Antibody variants against a ribosomal subunit interface protein

The starting design is an antibody Fv modelled against the strands and neighboring loops and helices of the ribosomal subunit interface protein from Katanobacteria.

Starting design: VH: QITLKESGPTLVKPTQTLTLTCTFSGFSMSTMGVSVSWIRQPPGKALEWLASINWRDIKYNNPSLKSRLTVTKDTSKNQVVLTMTNMDPVDTATYYCARGSPGHMYMAAFGIWGQGTLVTVSS VL: DIQMTQSPSSLSTSVGDRVTITCRASQDIIFLLAWYQQKPGKAPKLLIYAADNLESGVASRFSGSGSGTDFTFTISSLQPEDVATYFCQQTADIPYTFGQGTKLEIK

Target: MPKQIQSDNMDLTPSMKVLAEQKLIPLEAHLGDRESAEAEIRVVMNKAHEQDRFQSKVELLVGGKTYFGESVDFSLETSLIKAVDEVDKQYIKEKEKTKDRNWEESRQAKRLSEDELKNNQPDSDITGA

This is the structural model for those sequences.
């Protein structure tokens, strides 16, 4: 799974990168095999405009859907934990709503019923989304 | 400087297949996080997102048009190609290729656009 | 699909006036909303991303606010060059849908 870990206004140290990777582990654990294959994560860790504060931003992109979290705190670690937690809550909430694993099958069945073309039947596999 | 430009036919007959090419410069489809999208706008109407293809060759199509759309890329030529089958007069629109701005992570907020190409579908 | 509804459909006002345009999403999109300006015969221009972030090179009189389902775009003091159609777009989920637009004119 690709992860972009960066800072716009600080030197990114090895310890900051390790910290970010560690805090992403619970979020990554919630992804299924199919979702993990299409997922992208971006983390930006910045000094905030206020003195002695840090801002962390986390984006999870899965299947064209975006989950985003952001926090400011006096501790870089705390700002990162809170930002990841916002993404994780959004993802879990949406996954619980999404109900069944047949969402792709419903979209595939819709494509087949709308097949007014030269019977070029797509497989029932998940393709994009 | 990042630029994109659409090319292809401007007049298509009903039932024909439309093929549009987006040729771009100033970036590569091999760059992490890069995505190129196709958007159309019928005269006087709202924009409609059609399809996207990213640096990992992952493709997303608008579900309402999915059976008609194919998007592909040629990284070595800096090109993304849209194919749309069974064209109809209602598909008359200006077709754009676009991408997100390099300064932020919001890839579906399209900061860089081609000039667009009007495709007329007429019997 | 997430539907985007803009209000008003058109607006005619004077140079120097404050302009407000609203956009409502059919479901919670958090802050994943963009605003565009489009002039006749031109491609859209991104003004605002993630509800309230100004795109680089865009004038500071443009701003955005809101979260969840209700979003507002504001021009603090209308200038003659701001005559255009303005669109919102949700960037949260495919298909990435656009509002129908608001035509802005000067009296």
């Amino acid at each position: 799974m690709p992860k972009q870990i960066q800072s716009d206004n600080m030197d990114l140290t090895p310890s900051m990168k390790v910290l970010a990777e560690q805090k992403l582990i619970p979020l990554e654990a919630h992804l299924g095999d199919r979702e993990s294959a299409e997922a992208e994560i971006r983390v930006v860790m910045n000094k905030a405009h206020e003195q002695d504060r840090f801002q962390s931003k986390v984006e999870l992109l899965v299947g064209g859907k975006t989950y985003f979290g952001e926090s400011v705190d006096f501790s870089l670690e705390t700002s990162l934990i809170k930002a990841v937690d916002e993404v994780d809550k959004q993802y879990i909430k949406e996954k619980e709503k999404t109900k069944d694993r047949n969402w792709e099958e419903s979209r595939q069945a819709k494509r087949l019923s709308e097949d007014e073309l030269k019977n070029n039947q797509p497989d029932s596999d998940i393709t994009g989304a | 400087q990042i630029t994109l430009k659409e090319s292809g036919p401007t007049l298509v007959k009903p039932t024909q297949t439309l093929t549009l090419t987006c040729t771009f410069s100033g970036f590569s489809m091999s760059t992490m996080g890069v995505s190129v999208s196709w958007i159309r706008q019928p005269p006087g109407k709202a924009l409609e997102w059609l399809a996207s293809i990213n640096w990992r060759d992952i493709k997303y199509n608008n579900p309402s048009l999915k059976s008609r759309l194919t998007v592909t890329k040629d990284t070595s030529k800096n090109q993304v190609v849209l194919t749309m089958t069974n064209m109809d007069p209602v598909d008359t629109a200006t077709y754009y290729c676009a991408r997100g701005s390099p300064g932020h992570m919001y890839m579906a907020a399209f900061g860089i656009w081609g000039q667009g190409t009007l495709v007329t579908v007429s019997s | 699909d997430i539907q985007m509804t803009q209000s008003p459909s058109s607006l005619s006002t004077s140079v120097g006036d404050r302009v407000t345009i609203t956009c409502r999403a059919s479901q919670d999109i958090i802050f994943l909303l963009a605003w565009y300006q489009q002039k006749p015969g031109k491609a859209p221009k991104l003004l605002i991303y993630a509800a309230d972030n100004l795109e680089s090179g865009v004038a500071s009189r443009f701003s955005g606010s809101g979260s969840g389902t209700d979003f507002t775009f504001t021009i603090s003091s209308l200038q003659p060059e701001d005559v255009a159609t303005y669109f919102c777009q949700q960037t949260a989920d495919i298909p990435y849908t656009f509002g129908q637009g608001t035509k802005l004119e000067i009296k």

Numbering runs sequentially along each chain rather than by an antibody scheme. In CDR-H2, heavy-chain N54 and W55 hydrogen-bond to target E40, and heavy-chain R56 to the backbone nearby. CDR-H3 rests on target R42 and F68, while the light chain lies along target G64, K65, T66 and F68.

All structures here are computed rather than measured, as is every verdict on whether binding rises, falls or holds. Each step is made on, and compared with, the best design so far, called the reference.

1. What does heavy-chain G100P/Y106F do in CDR-H3? It is expected to enhance affinity, and the variant becomes the reference. Heavy-chain Y106 lay against target F68. In a shifted pose, F106 settles among target E40, I41, R42, E59 and L61, and the loop gains backbone hydrogen bonds to R42 and E59. Heavy-chain position 100 makes no lasting contact before or after. Proline may stiffen the loop while losing the hydroxyl eases burial of the ring, but their contributions cannot be separated.

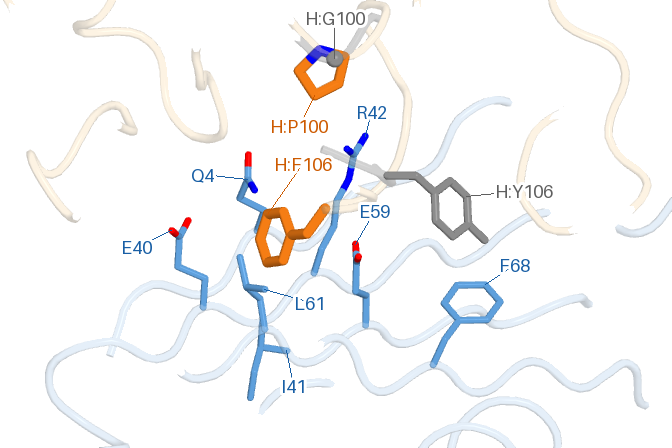
Heavy-chain G100P/Y106F near target E40, R42, E59 and F68, with old side chains gray, new ones orange and target residues blue. Here and below, any dashes link polar atoms that lie close in one sampled model; the text counts only contacts that most of the models share.

2. How does heavy-chain R56H/G103E fare? The variant is expected to be a much weaker binder and is dropped. Heavy-chain R56 leaned on target P2 and hydrogen-bonded to the backbone of A37 and A39, while the backbone of heavy-chain G103 bonded to target R42. The variant cannot be placed reliably, so its contacts are unknown. Histidine may lack the reach, or glutamate may distort CDR-H3.

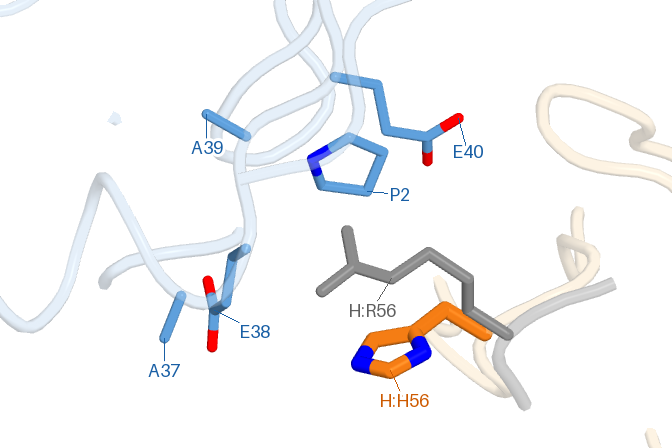
Heavy-chain R56H beside target P2, A37 and A39.

3. What follows from light-chain A92L/I94A in CDR-L3? Affinity is expected to stay about level, so the reference stands. Light-chain L92 keeps the backbone hydrogen bond to target T66 and adds packing on Y67 and E94. Light-chain A94 trades packing on target G64 for a backbone bond. The pose moves and CDR-H3 gives up some contacts, which may offset the gains.

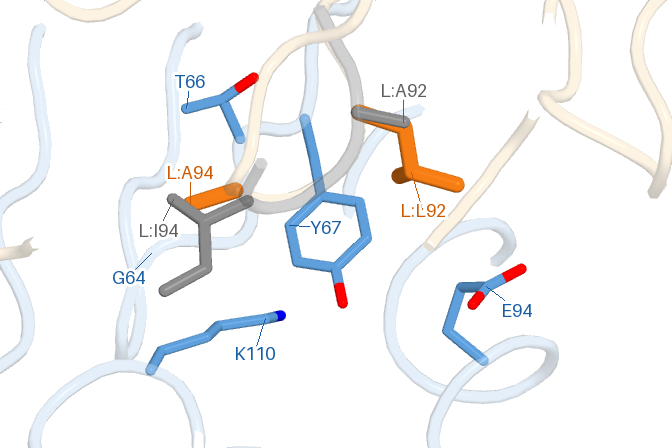
Light-chain A92L/I94A near target G64, T66 and Y67, with the old binder overlaid on the new pose.

4. Does heavy-chain R56F/F106L help or hurt? It is expected to reduce affinity sharply and is not kept. Heavy-chain F56 only grazes target A37, and its ring cannot donate the hydrogen bonds that arginine made. Heavy-chain L106 still fits against target E40, I41, R42 and E59, so the lost arginine seems the likelier cause, although neighboring CDR-H3 contacts also disappear.

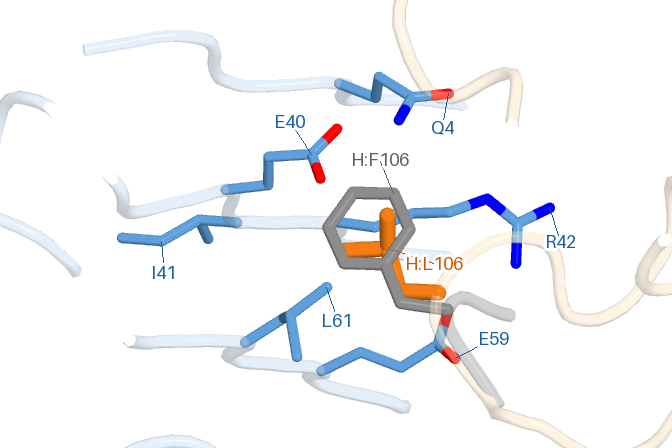
Heavy-chain F106L among target E40, I41, R42 and E59.

5. What happens with heavy-chain R56W/H104E? This design is expected to be a far weaker binder, leaving the reference in place. Heavy-chain R56 held the backbone of target A37 and A39, and the backbone of heavy-chain H104 bonded to target R42. No trustworthy pose emerges for the variant, so a poor fit of bulky tryptophan is only a possible explanation.

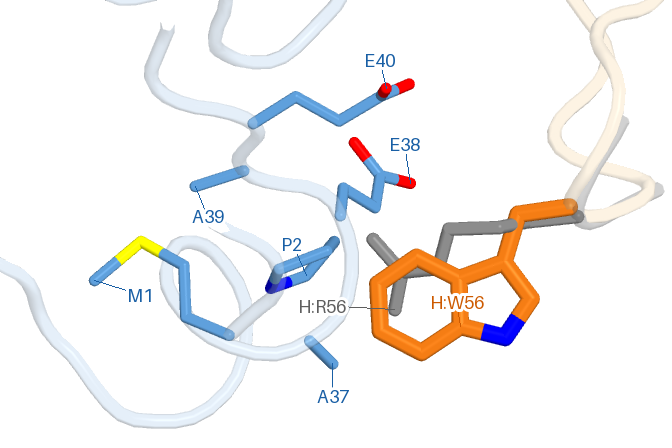
Heavy-chain R56W near target P2, A37 and A39, with the variant overlaid on the earlier pose.

6. Where does light-chain L32F/Y96N leave the design? It is expected to bind about as well as the reference, which stays. In CDR-L1, F32 extends leucine's contact with target T66 to F68. In CDR-L3, N96 loses tyrosine's hydrogen bond to the target G64 backbone, but the pose adjusts and light-chain I94 bonds there through its own backbone. Gains and losses plausibly cancel.

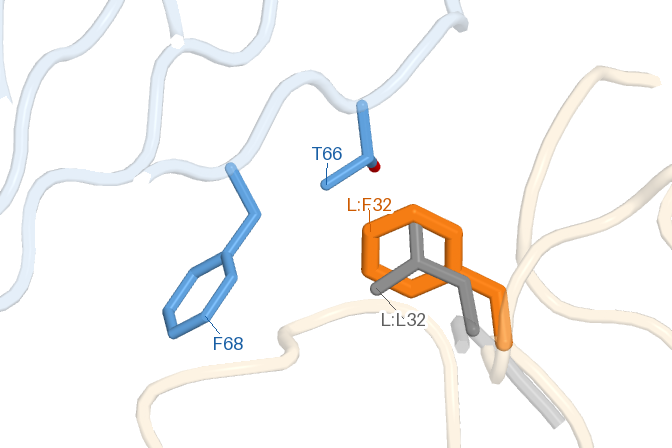
Light-chain L32F beside target T66 and F68.

7. What is the effect of light-chain I30N/F31K in CDR-L1? The result is expected to be a stronger binder, and both changes carry forward. Light-chain I30 merely rested against target Q90, whereas N30 hydrogen-bonds to it. Light-chain K31 replaces ring packing on target F68 with a salt bridge to E70. Polar partners appear to suit this polar patch, though heavy-chain R56 also gains bonds to target E38 and E40.

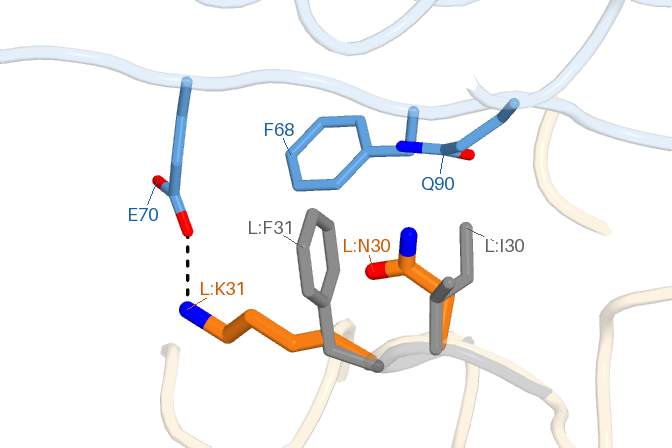
Light-chain I30N/F31K near target F68, E70 and Q90, with the old binder overlaid on the new pose.

8. How does heavy-chain M32G with light-chain D93Q compare? The pair is expected to reduce affinity and is set aside. In CDR-H1, M32 packed against target Q4, which glycine hardly reaches. Light-chain Q93 still lies against target K65 but lacks aspartate's complementary charge. Either loss could matter, as could heavy-chain R56 giving up its bonds to target E38 and E40.

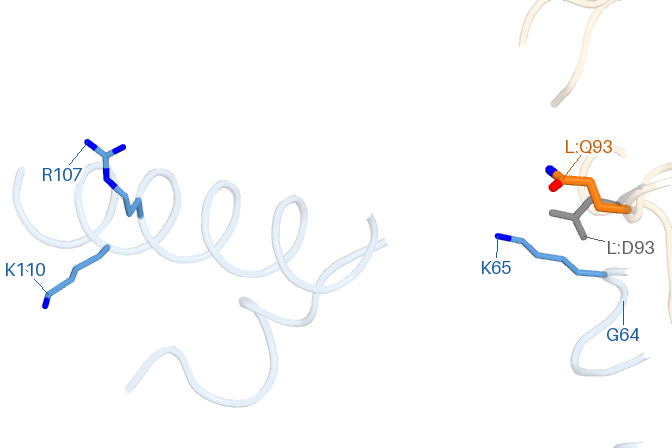
Light-chain D93Q near target G64 and K65.

9. What comes of heavy-chain R56Y/M105N? The variant is expected to be a weaker binder, so the reference holds. Heavy-chain Y56 keeps contact with target P2 but loses the backbone bonds to A37, E38 and A39 and the salt bridge to E40. In the shifted pose, heavy-chain N105 stays on target R42 and adds a backbone bond to it, without methionine's contact with E59. That bond apparently cannot make up for the losses.

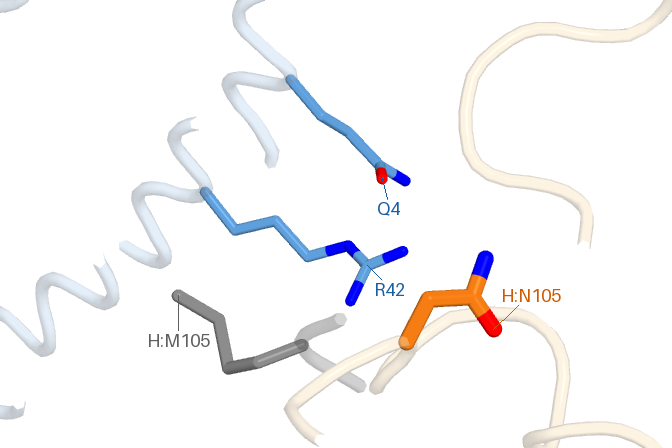
Heavy-chain M105N near target Q4 and R42, with the old binder overlaid on the new pose.

10. And heavy-chain N61V with light-chain D93G? These changes are expected to reduce affinity, and neither is retained. Heavy-chain position 61, in CDR-H2, has no stable target contact with either residue. Light-chain D93 lay against target K65, whereas glycine only brushes G64 and K65. Removing an acidic side chain beside a lysine may be the cost, though an indirect effect of the valine remains possible.

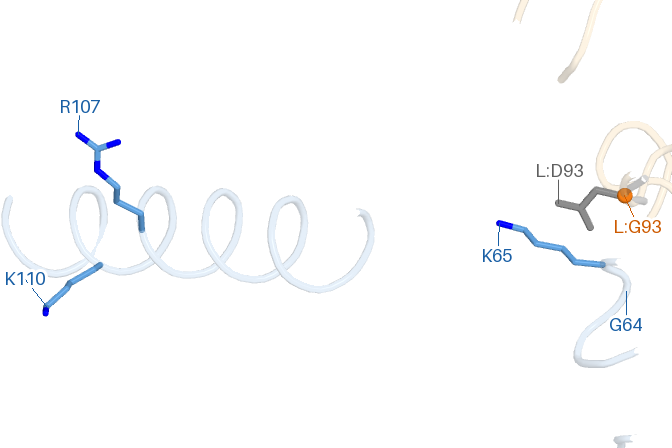
Light-chain D93G near target G64 and K65.

11. What does light-chain Y49D/Y96Q do? It is expected to leave affinity roughly unchanged, and the reference remains. Light-chain Y49, a framework residue, only skimmed target K57, and aspartate makes no lasting contact. Light-chain Q96 loses the hydrogen bond to target G64, and the backbone of light-chain I94 again takes over. As in step 6, the tyrosine at 96 looks replaceable.

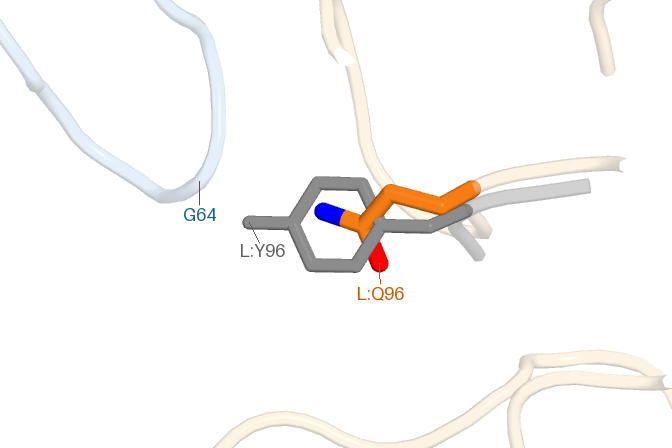
Light-chain Y96Q beside target G64.

12. How does heavy-chain R56L with light-chain D52R turn out? It is expected to reduce affinity greatly and is discarded. In CDR-L2, R52 converts a like-charge encounter with target E70 into a salt bridge, which should be favorable. Heavy-chain L56, however, keeps only the packing on target P2 and none of arginine's polar bonds. That loss seems to outweigh the new charge pair.

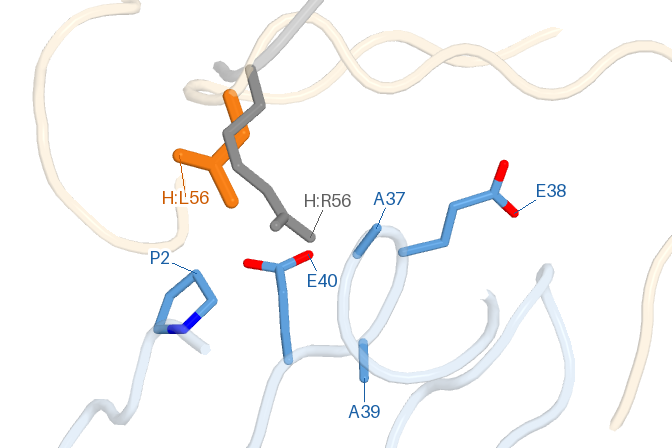
Heavy-chain R56L near target P2 and A37 through E40.

13. What about heavy-chain H104W/M107K in CDR-H3? The variant is expected to be a comparable binder and does not replace the reference. Heavy-chain position 104 scarcely meets target R42 with either ring. As the pose shifts, heavy-chain K107 exchanges methionine's contact with target F68 for packing on L61 and a salt bridge to E40. It also approaches the positive target R42, which may cancel the benefit.

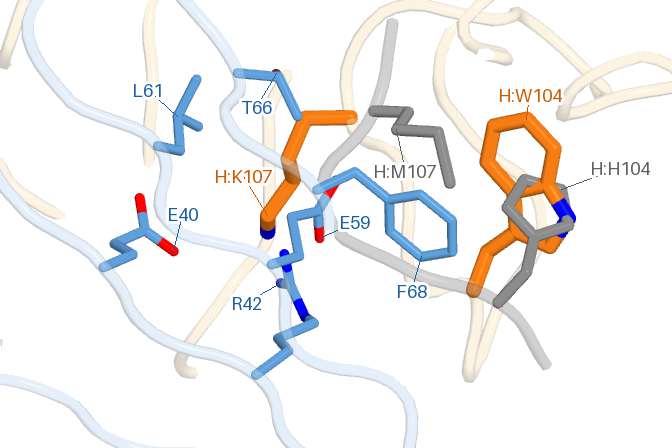
Heavy-chain H104W/M107K near target E40, R42, L61 and F68.

14. What results from heavy-chain F106L with light-chain T91S? The pair is expected to enhance affinity and gives the new reference. Heavy-chain L106 keeps phenylalanine's contacts with target E40, I41, R42 and E59, though not Q4. Light-chain position 91 only grazes target T66 either way. These local contacts do not explain the gain, which may come from a shift in pose: heavy-chain Y60 now hydrogen-bonds to target E38 and light-chain D28 forms a salt bridge with target K93, although heavy-chain R56 releases target E38 and E40.

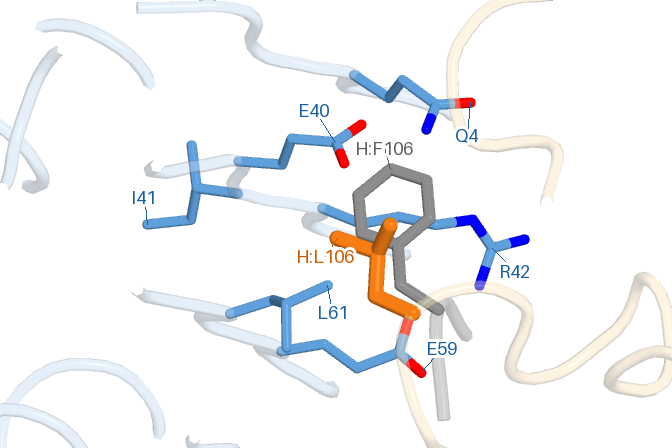
Heavy-chain F106L among target Q4, E40, I41, R42 and E59.

15. How does heavy-chain G33A with light-chain D28Y measure up? This variant is expected to be a weaker binder and is not adopted. In CDR-H1, A33 packs against target Q4, which glycine hardly reached, but the pose moves and heavy-chain M32 loses that same contact. In CDR-L1, Y28 forfeits the salt bridge to target K93 and finds no steady partner. The missing charge and the displacement may both contribute.

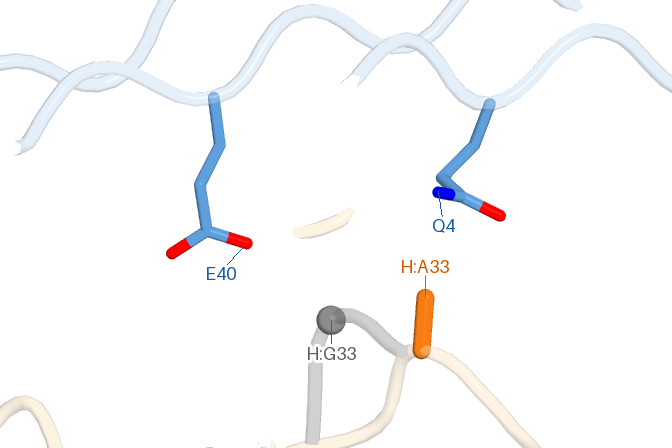
Heavy-chain G33A beside target Q4 and E40.

16. What does heavy-chain M32L with light-chain D28W bring? It is expected to reduce affinity, so the reference is unchanged. Heavy-chain M32 spanned target P2 and Q4, while leucine reaches only Q4. Light-chain W28 rests on target Q90 instead of pairing with K93. Together with step 15, this suggests that an aromatic ring is a poor substitute for the salt bridge, though neither step isolates it.

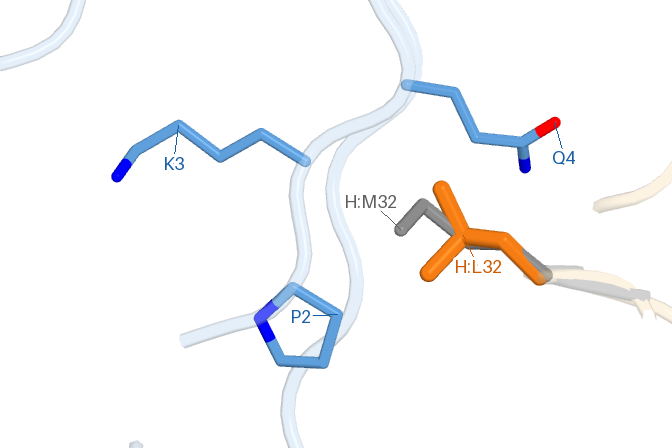
Heavy-chain M32L near target P2, K3 and Q4, with the old binder overlaid on the new pose.

17. Where does heavy-chain R56H with light-chain Y49L lead? The design is expected to be a much weaker binder and is rejected. Heavy-chain H56 only brushes target P2 and loses the backbone bonds to A37 and A39. Light-chain Y49 hydrogen-bonds to target K57 in this reference, which leucine cannot do. Both losses may count, but the earlier replacements of heavy-chain R56 point toward the arginine.

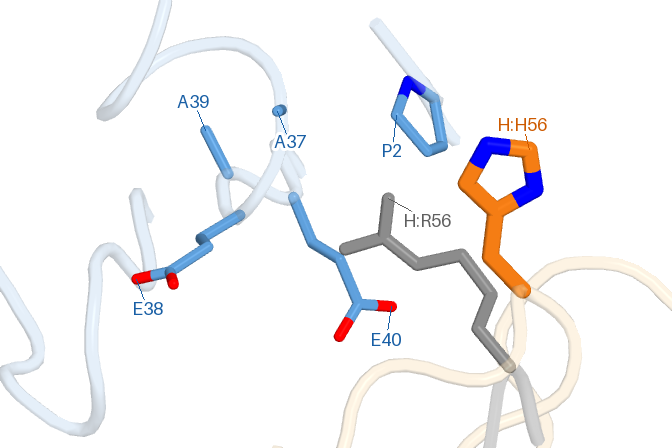
Heavy-chain R56H near target P2, A37 and A39.

The best design overall is the one from step 14, which is expected to be a much stronger binder than the start. It carries heavy-chain G100P/Y106L and light-chain I30N/F31K/T91S, and its interface is predicted with confidence.

Its sequence: VH: QITLKESGPTLVKPTQTLTLTCTFSGFSMSTMGVSVSWIRQPPGKALEWLASINWRDIKYNNPSLKSRLTVTKDTSKNQVVLTMTNMDPVDTATYYCARPSPGHMLMAAFGIWGQGTLVTVSS VL: DIQMTQSPSSLSTSVGDRVTITCRASQDINKLLAWYQQKPGKAPKLLIYAADNLESGVASRFSGSGSGTDFTFTISSLQPEDVATYFCQQSADIPYTFGQGTKLEIK

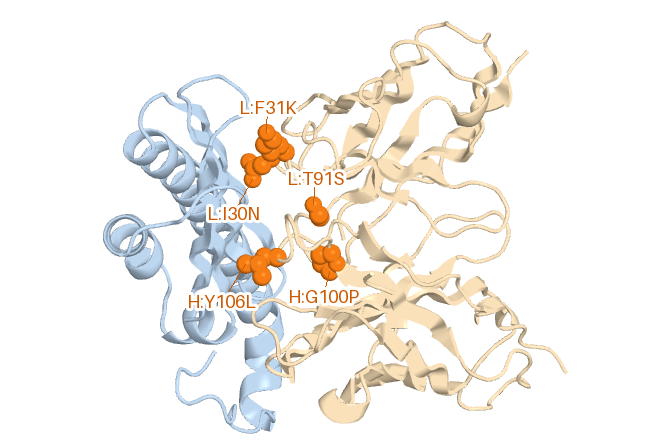
The whole final complex, with the target pale blue, the binder pale orange and side chains that differ from the start as orange spheres.

The predictions most consistently favor arginine at heavy-chain 56, long enough to lie on target P2 and donate hydrogen bonds to the backbone of A37 and A39. Every variant with an aromatic residue or leucine there is expected to bind more weakly, although each carries a second change. Beside it, heavy-chain N54 and W55 hydrogen-bond to target E40, contacts that no step tests directly. In CDR-H3, the favored designs combine proline at 100 with a nonpolar leucine or phenylalanine at 106, seated against target E40, I41, R42 and E59.

On the light chain, the predictions favor polar and charged partners: D28 for target K93, N30 near target Q90, K31 for target E70 and D93 beside target K65. Light-chain 92, 94 and 96 appear more tolerant, perhaps because backbone hydrogen bonds hold that edge. The paired changes argue against replacing heavy-chain M32, stripping the charge from light-chain D28 or D93, and above all giving up heavy-chain R56 for a new contact elsewhere.